# Strand and Helix Mutations in a Minibinder for 6-Carboxy-5,6,7,8-tetrahydropterin Synthase

The target is 6-carboxy-5,6,7,8-tetrahydropterin synthase from Planctomycetota; the chain used may be one domain of it.

Target sequence: MNISEKFEFAATHTLWNSKFTPEKNFELFGKCANPTGHGHNYVIEVVLNVPADYPWPGIGAIEKIIDENFISLVDHKNLNLDVPDFKTLNPTVENIAVVAWRKLTPALAPGLLDRINVWETDKTYCSYNGS

Starting binder, a 90-residue minibinder: VYRLRPVFSRSDRSPDDPPQFIEGEWDGSKFRITLYDLEKKRYLIIDFDLTEESLLDELEEIISDFSDGKISLEEFMSKLQEIRLKRRRR

This is the structural model for those sequences.
Amino acid sequence: MNISEKFEFAATHTLWNSKFTPEKNFELFGKCANPTGHGHNYVIEVVLNVPADYPWPGIGAIEKIIDENFISLVDHKNLNLDVPDFKTLNPTVENIAVVAWRKLTPALAPGLLDRINVWETDKTYCSYNGS
Amino acid sequence: VYRLRPVFSRSDRSPDDPPQFIEGEWDGSKFRITLYDLEKKRYLIIDFDLTEESLLDELEEIISDFSDGKISLEEFMSKLQEIRLKRRRR
Repeated sequence: MNISEKFEFAATHTLWNSKFTPEKNFELFGKCANPTGHGHNYVIEVVLNVPADYPWPGIGAIEKIIDENFISLVDHKNLNLDVPDFKTLNPTVENIAVVAWRKLTPALAPGLLDRINVWETDKTYCSYNGS
Repeated sequence: VYRLRPVFSRSDRSPDDPPQFIEGEWDGSKFRITLYDLEKKRYLIIDFDLTEESLLDELEEIISDFSDGKISLEEFMSKLQEIRLKRRRR
């Protein structure tokens, strides 16, 4: 059985490479290179693969795990400044999905987490399953 | 392949309550349950294989009971798992 939950979170970010000129950064990243940052309303989908005989911990327990290990760390935050993982990674939609996977995998039972989907906009998303 | 899908759409609220609803869809091989909780701003989506039409009445009953506020979300999830396990014991 696949169970998924979609969560909304709001965060600000800047995409920047310090090895490039400001002009090159604006060429590569556009609006996302704004040095004051800008915000998105993200949607994250946490997809679980739940066997029929799994000793179910309850949906409230799973929601608490997702909140404590990811949502509360990123919601209403500046991803560059407030989330240590993004000190070494640009907070792109792809890297947000990778970080969510890395934080949630050890917090959930082995093999339970199937996929992370993240939308930055209707047209900008990433799907990640650890590979 | 187009199939007629049974749609189970319920809202257990007055006009003044926050929206909360449950839907069930079946395509003859897969069943999808979608729950929307406006207070928590989330969708819960449950997908499972279902080829046995005989289980639809039990599924409709628990969806209706949840939509009517007779059972909690945790009770709904427990009953859904019982229905799935009954299939394995028969």

Structures and outcomes alike are computed, not measured: each binding change reflects how a structure prediction model rates that variant's interface.

## Leu44 to Met

On the matter of Leu44 to Met, binding is predicted to improve. Residue 44 lies on the binder's third strand, where Leu rests against Glu5 and Ile59 of the target. Met keeps both neighbors. Its longer, more flexible side chain may fill the same space better, though the unchanged contact list doesn't show how. The mutant becomes the template, so Met44 is carried forward.

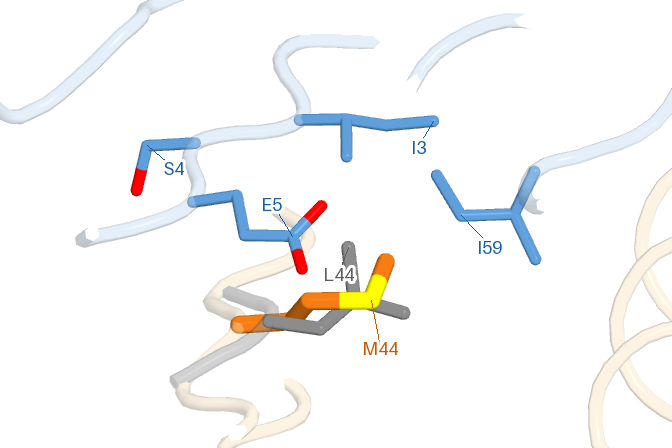
Leu44 (gray) and its replacement Met44 (orange), with target residues Ile3, Ser4, Glu5 and Ile59 in blue. Dashes in these pictures mark polar contacts in a single prediction; only those that persist from model to model count as bonds in the text.

## Lys41 to Phe, Ile45 to His and Ile46 to Asn

The grip of the Phe41, His45 and Asn46 variant on the target is predicted to loosen greatly. All three positions are on the third strand. In the template, Lys41 has only a glancing contact with target Lys6, Ile45 forms a backbone-to-backbone hydrogen bond with Ser4, and Ile46 packs against Met1 and Ile3. None of the replacements is placed reliably. Polar Asn is probably a poor match for the greasy surface of Met1 and Ile3, but with three mutations together the blame can't be assigned. The template stands.

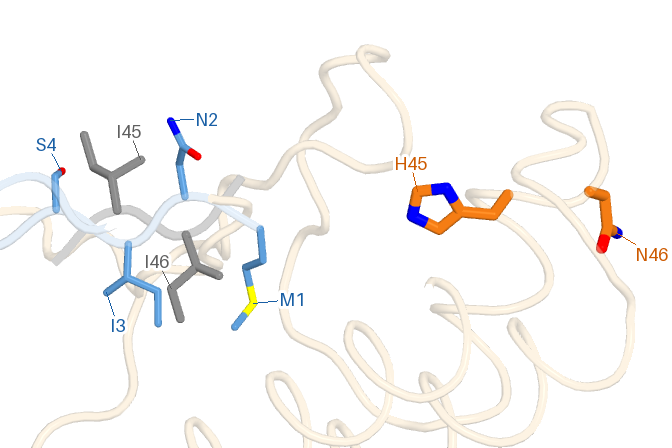
Ile45 to His and Ile46 to Asn, the variant laid onto the earlier design's pose, with target residues Met1, Asn2, Ile3 and Ser4.

## Arg42 to Glu

When Arg42 to Glu is introduced, the complex with the target is predicted to be weaker. Arg42, on the third strand, forms a salt bridge with Glu63 on a target helix. Glu42 reverses the charge and pairs with target Lys6 instead, while the neighboring Tyr43 loses its packing on that same lysine. The likely reason is charge: a negative side chain gives up the attraction to Glu63 and would be repelled by it. Arg42 stays in the template.

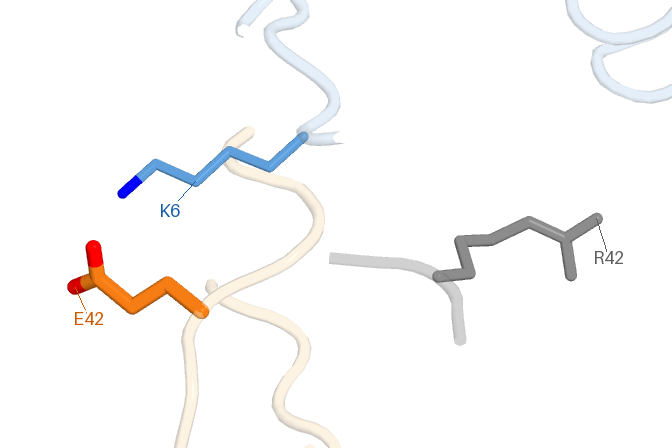
Arg42 to Glu, the old binder laid onto the new pose, with target residue Lys6.

## Arg42 to His and Ile46 to Leu

Provided His42 and Leu46 are present, the binder's hold on the target is expected to loosen severely. The template has Arg42 paired with Glu63 and Ile46 packed on Met1 and Ile3. In the mutant neither new side chain has a dependable position. His is shorter than Arg and often uncharged, so a weaker pairing with Glu63 is a plausible cause. Leu, by contrast, is as hydrophobic as Ile. The pair was changed together, so the split remains unknown, and neither mutation is kept.

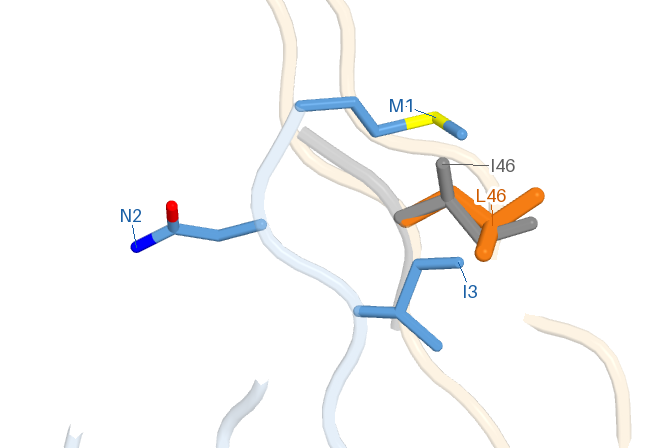
Ile46 to Leu, with target residues Met1, Asn2 and Ile3.

## Leu73 to Tyr

Binding after Leu73 to Tyr is predicted to be much weaker. Leu73 sits on the binder's second helix and packs against Ile59, a hydrophobic residue on a target helix. Tyr73 can't be placed with any confidence. As this is a single mutation, the loss belongs to it: the bulkier, aromatic side chain with its polar hydroxyl probably doesn't fit where the compact Leu did. The template keeps Leu73.

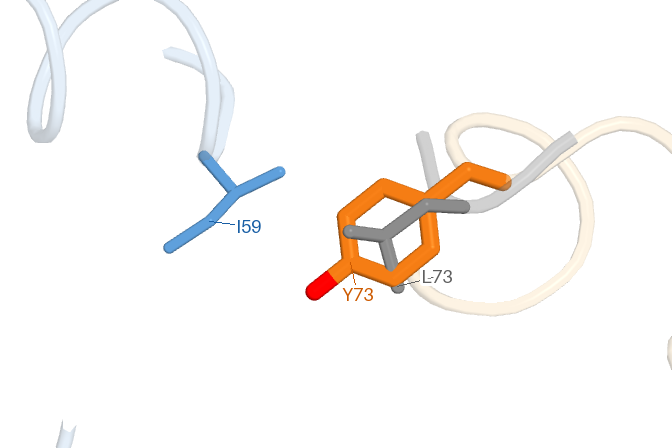
Leu73 to Tyr, the variant laid onto the earlier design's pose, with target residue Ile59.

## Phe48 to Met and Glu74 to Asp

If Phe48 to Met and Glu74 to Asp are tested together, the mutant should come out ahead of the template, by the model's prediction. Met48, on the third strand, still packs on target Met1, as Phe48 did. On the second helix, Glu74 packs on Gly58 and Ile59 and hydrogen-bonds to the backbone of Ile59 and Gly60. Asp74 keeps the Ile59 backbone bond, drops the one to Gly60, and adds a hydrogen bond to Trp56 and packing on it. Nearby, Arg42 now packs on Ile59, and Gln81 hydrogen-bonds to the backbone of Tyr54. The shorter acid may suit the Trp56 side of this site, but the two mutations aren't separated. Both enter the template.

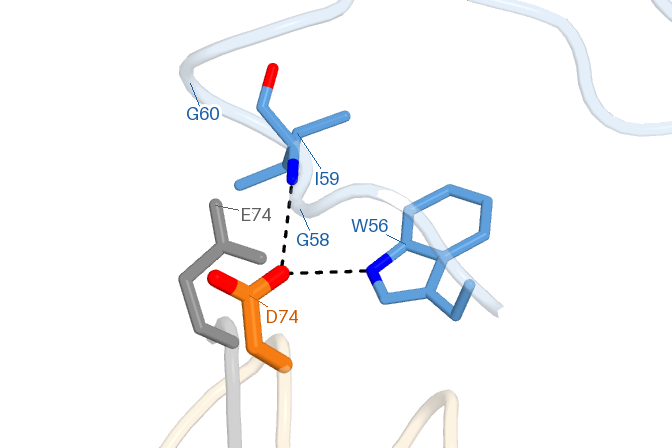
Glu74 to Asp, with target residues Trp56, Gly58, Ile59 and Gly60.

## Arg84 to Glu

On the matter of Arg84 to Glu, binding is predicted to be essentially unaffected. Arg84, on the second helix, packs on Met1 and Ala52 of the target and hydrogen-bonds to the backbone of Val50. Glu84 packs on the same two residues and hydrogen-bonds to the backbone of Met1 instead. One polar contact replaces another, which may be why even a reversed charge makes little difference here. The template keeps Arg84.

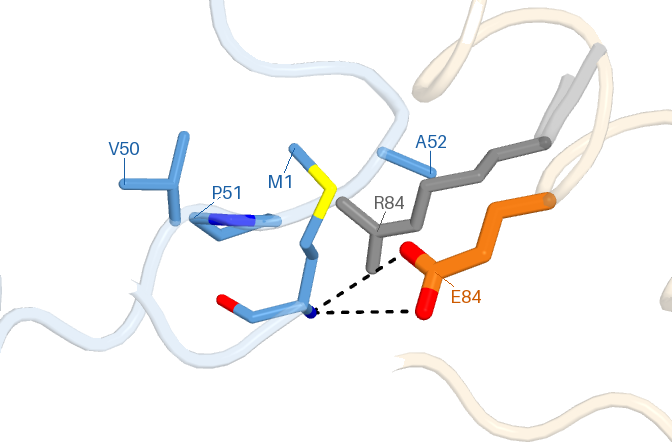
Arg84 to Glu, with target residues Met1, Val50, Pro51 and Ala52.

## Phe21 to Ile

The grip of the Ile21 variant on the target is predicted to loosen. Residue 21 is on the binder's first strand and has no steady target contact before or after, so its effect must be indirect. Elsewhere, Lys40 gains a salt bridge with Glu63, and Arg42 gains one with Asp67 along with packing on Phe7. Against that, Arg42 loses its salt bridge with Glu5 and its packing on Ile59, and Ile46 no longer packs on Ile3. Swapping a large aromatic for a smaller side chain may disturb the binder itself, but these mixed contacts don't settle it. Phe21 remains.

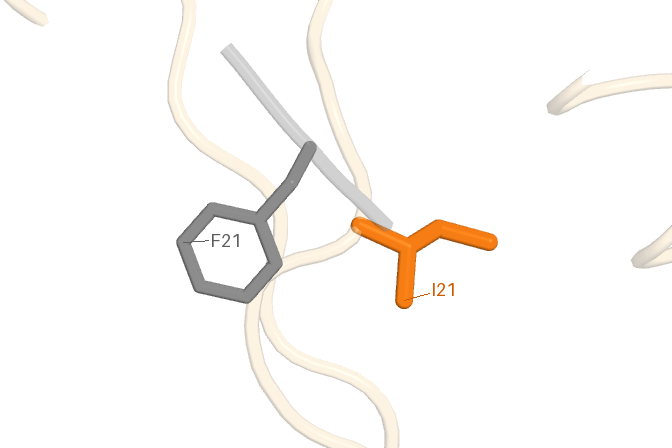
Phe21 to Ile, with no target residue close enough to be drawn.

## Asp27 to Asn, Tyr43 to Pro and Ser78 to Arg

When Asp27 to Asn, Tyr43 to Pro and Ser78 to Arg are introduced, the complex with the target is predicted to be weaker. Residue 27, in a loop, has no steady target contact either way. On the third strand, Tyr43 both packs on Lys6 and shares a backbone-to-backbone hydrogen bond with it; Pro43 merely grazes Ser4. Arg78, on the second helix, packs on Trp56, which Ser78 only brushed. Arg42 loses its salt bridges with Glu5 and Glu63 and its packing on Ile59, gaining only packing on Lys6, while Met44 adds packing on Ile3. Proline's rigidity usually suits a strand badly, a likely but unisolated cause. The template is unchanged.

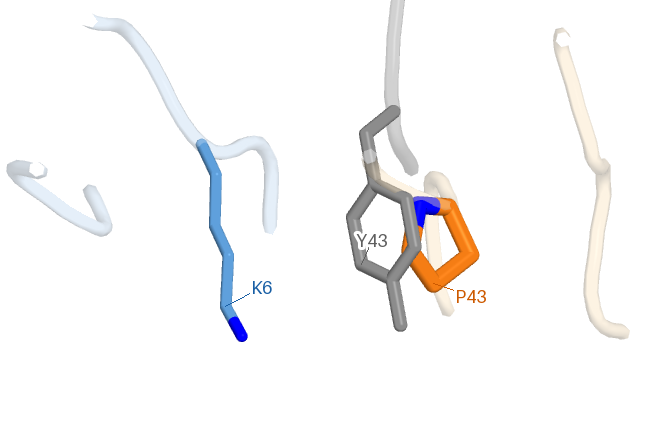
Tyr43 to Pro, with target residue Lys6.

## Arg42 to Ser and Tyr43 to Leu

Provided Ser42 and Leu43 are present, the binder's hold on the target is predicted to loosen greatly. In the template, Arg42 forms salt bridges with Glu5 and Glu63 and packs on Ile59. Ser42 retains only slight contact with Glu5 and Lys6. Leu43 keeps the backbone hydrogen bond with Lys6 but not Tyr43's packing on it, and Met44 gains packing on Ile3. Small, uncharged Ser can't make a salt bridge, which probably accounts for much of the loss, though Leu43 may contribute. Arg42 and Tyr43 are retained.

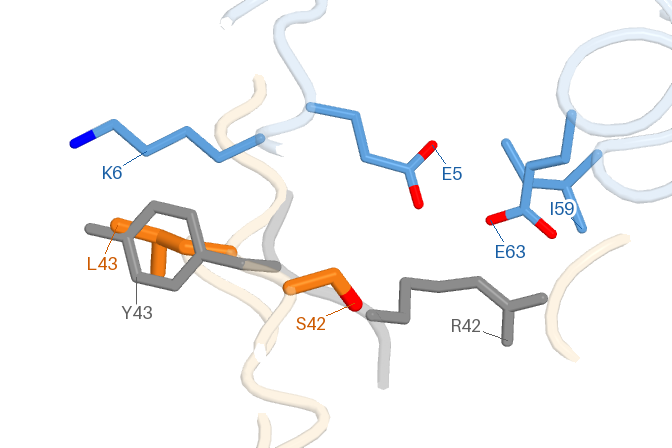
Arg42 to Ser and Tyr43 to Leu, with target residues Glu5, Lys6, Ile59 and Glu63.

## Gln81 to Val

Binding after Gln81 to Val is predicted to be far weaker. Gln81, on the second helix, packs on Ala52 and hydrogen-bonds to the backbone of Pro51, Ala52 and Tyr54 in a target loop. Val81 has no reliable placement. This mutation stands alone, and the inference is simple: Val's side chain is purely hydrocarbon and can't replace those hydrogen bonds. Gln81 stays.

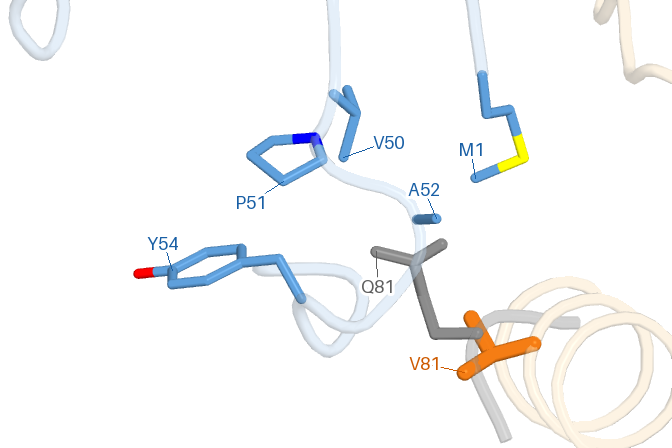
Gln81 to Val, with target residues Met1, Val50, Pro51, Ala52 and Tyr54.

## Ile45 to Thr, Met77 to Ile and Arg84 to Gln

If Ile45 to Thr, Met77 to Ile and Arg84 to Gln are tested together, the mutant should come out ahead of the template, according to the prediction. Thr45 preserves the strand's backbone hydrogen bond with Ser4. Ile77, on the second helix, packs on Ile3 and Trp56 just as Met77 did. Gln84 only skims Met1 and Ala52, giving up Arg84's hydrogen bond to the backbone of Val50, and Leu85 loses its packing on Asp53. The contacts are kept or lost, never gained, so they don't explain the improvement, and no single mutation can claim it. All three are carried forward.

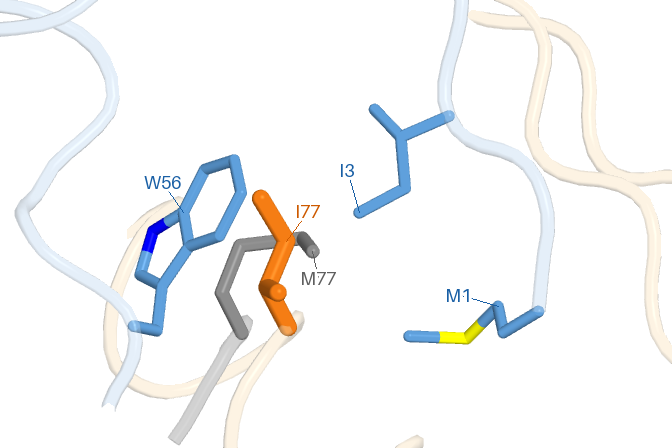
Met77 to Ile, with target residues Met1, Ile3 and Trp56.

## Asp16 to Gly, Lys30 to Ile and Tyr43 to Pro

On the matter of Asp16 to Gly, Lys30 to Ile and Tyr43 to Pro, binding is predicted to suffer. Residue 16, in a loop, and residue 30, on the second strand, have no steady target contact before or after. Pro43 has only light contact with Ser4, Glu5 and Lys6, in place of Tyr43's packing and backbone hydrogen bond at Lys6. Arg42 also loses its salt bridge with Glu63. A rigid proline in the strand is again the likely suspect, though not an isolated one. The template holds.

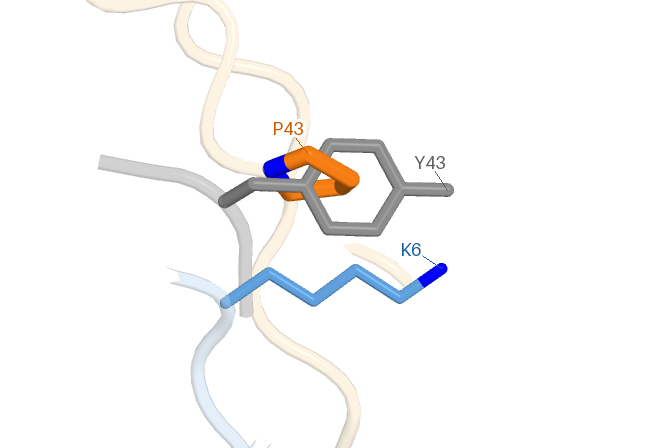
Tyr43 to Pro in the variant with Gly16 and Ile30, with target residue Lys6.

## Ser78 to Arg

The grip of the Arg78 variant on the target is predicted neither to tighten nor to loosen appreciably. Ser78, on the second helix, lies at the fringe of the interface and just grazes Trp56. Arg78 does no more, despite its length and charge. With no substantial contact gained or lost, a level result is reasonable. Ser78 remains in the template.

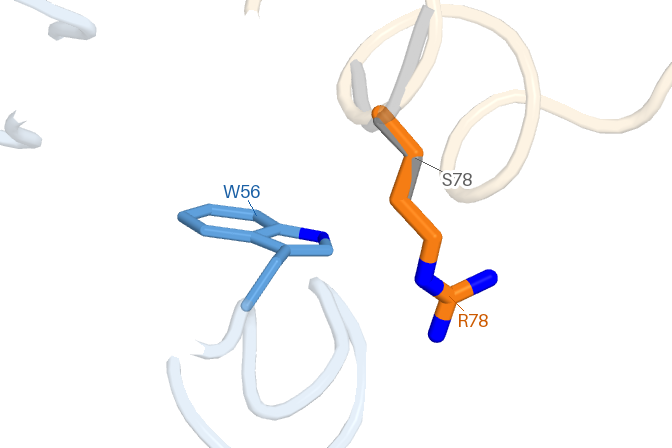
Ser78 to Arg, with target residue Trp56.

## Asp17 to Gly and Tyr43 to Pro

When Asp17 to Gly and Tyr43 to Pro are introduced, the complex with the target is predicted to be weaker. Residue 17, in a loop, has no steady target contact either way. Here Pro43 retains both the backbone hydrogen bond with Lys6 and the packing on it, so losing those can't be the explanation. The change appears next door: Arg42 gives up its salt bridge with Glu63 for one with Asp67, and packs on Glu5 and Phe7. Proline's stiffness may disturb the strand around it, but Gly17 could also matter. Neither mutation is kept.

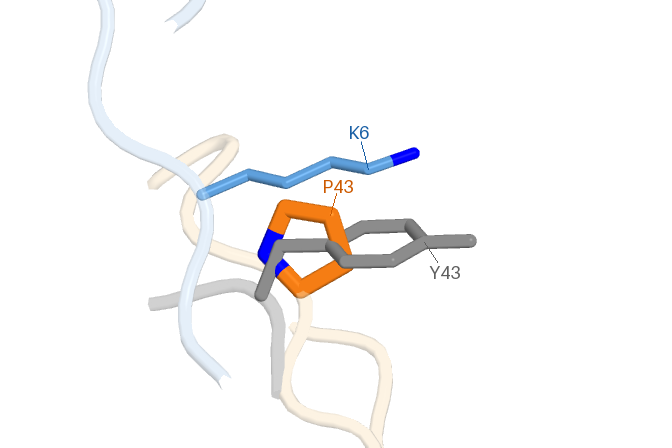
Tyr43 to Pro in the variant with Gly17, with target residue Lys6.

## Ile46 to Leu and Leu85 to Met

Provided Leu46 and Met85 are present, the binder's hold on the target is predicted to stay about the same. Leu46, on the third strand, still packs on Ile3 but loses Ile46's packing on Met1. On the second helix, Met85 packs on Ala52 as Leu85 did. Both mutations swap one hydrophobic side chain for another, which probably explains the small effect. The template keeps Ile46 and Leu85.

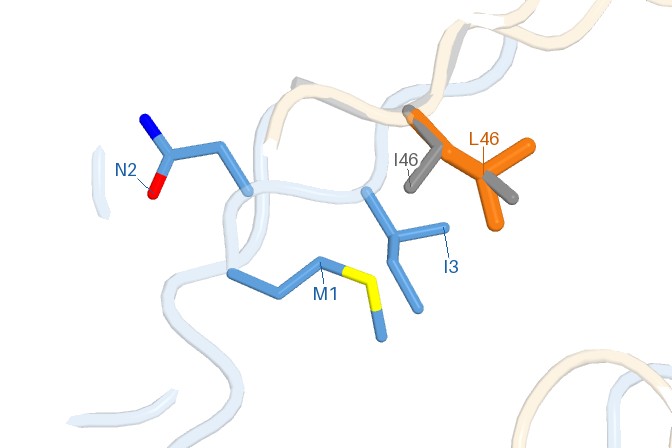
Ile46 to Leu in the variant with Met85, with target residues Met1, Asn2 and Ile3.

## Phe21 to Ile on the Current Template

Binding after Phe21 to Ile, now alongside Thr45, Ile77 and Gln84, is predicted to be about the same. Residue 21 still has no steady target contact. Lys40 gains a salt bridge with Glu63 and Arg42 packs on Glu5 and Phe7, while Tyr43 loses its packing on Lys6. These gains and losses may roughly cancel. The earlier Ile21 mutant was predicted weaker, so the effect seems to depend on the surrounding sequence. Phe21 stays.

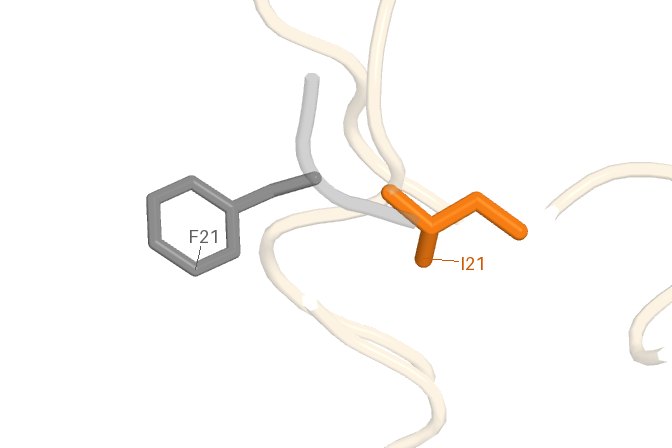
Phe21 to Ile, the old binder laid onto the new pose, with no target residue close enough to be drawn.

## The Best Design

The best design is the template carrying Met44, Thr45, Met48, Asp74, Ile77 and Gln84. It is predicted to bind far better than the starting binder.

Best binder: VYRLRPVFSRSDRSPDDPPQFIEGEWDGSKFRITLYDLEKKRYMTIDMDLTEESLLDELEEIISDFSDGKISLDEFISKLQEIQLKRRRR

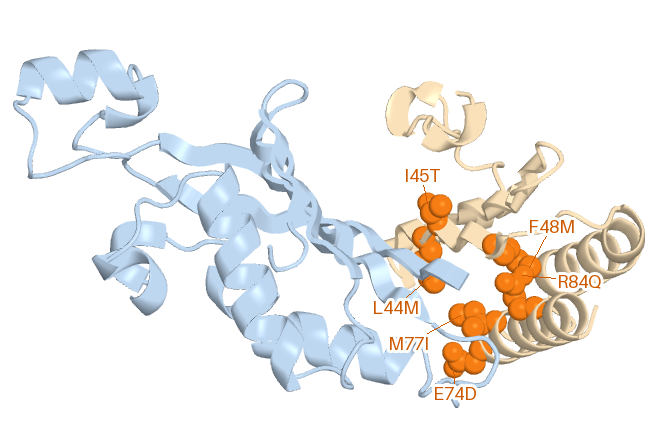
The whole final complex, target in pale blue and binder in pale orange, with the side chains that differ from the start as orange spheres.

## What This Target Wants from a Binder

The predictions favor a third strand that pairs with the target's first strand: residues 43, 45 and 47 form backbone hydrogen bonds with Lys6, Ser4 and Asn2. Position 42 calls for Arg, facing acidic Glu63. Glu there is predicted to weaken binding on its own, and His and Ser appear only in variants that fare much worse. Tyr43 is worth keeping: all three variants with Pro43 are predicted weaker, though always with other mutations.

Hydrophobic side chains suit positions 44, 46 and 48, which meet Ile59, Ile3 and Met1. Met is favored at 44. Leu at 46 is tolerated alongside Met85, while polar Asn46 occurs only in a much weaker triple mutant.

On the second helix, the predictions favor a compact hydrophobic Leu73 against Ile59, not Tyr, and Gln81 for its hydrogen bonds to the target's loop backbone, not Val. Asp74 near Trp56 and Ile77 against Ile3 and Trp56 both belong to improved designs, but their separate contributions are unknown. Positions 78 and 84 are more forgiving: Arg78 and Glu84 each leave predicted binding about level.

The main things to avoid are losing the positive charge at 42, placing proline at 43, and disturbing Leu73 or Gln81. Residues away from the target deserve care too, since Phe21 to Ile is predicted to be harmful in one template and nearly neutral in another.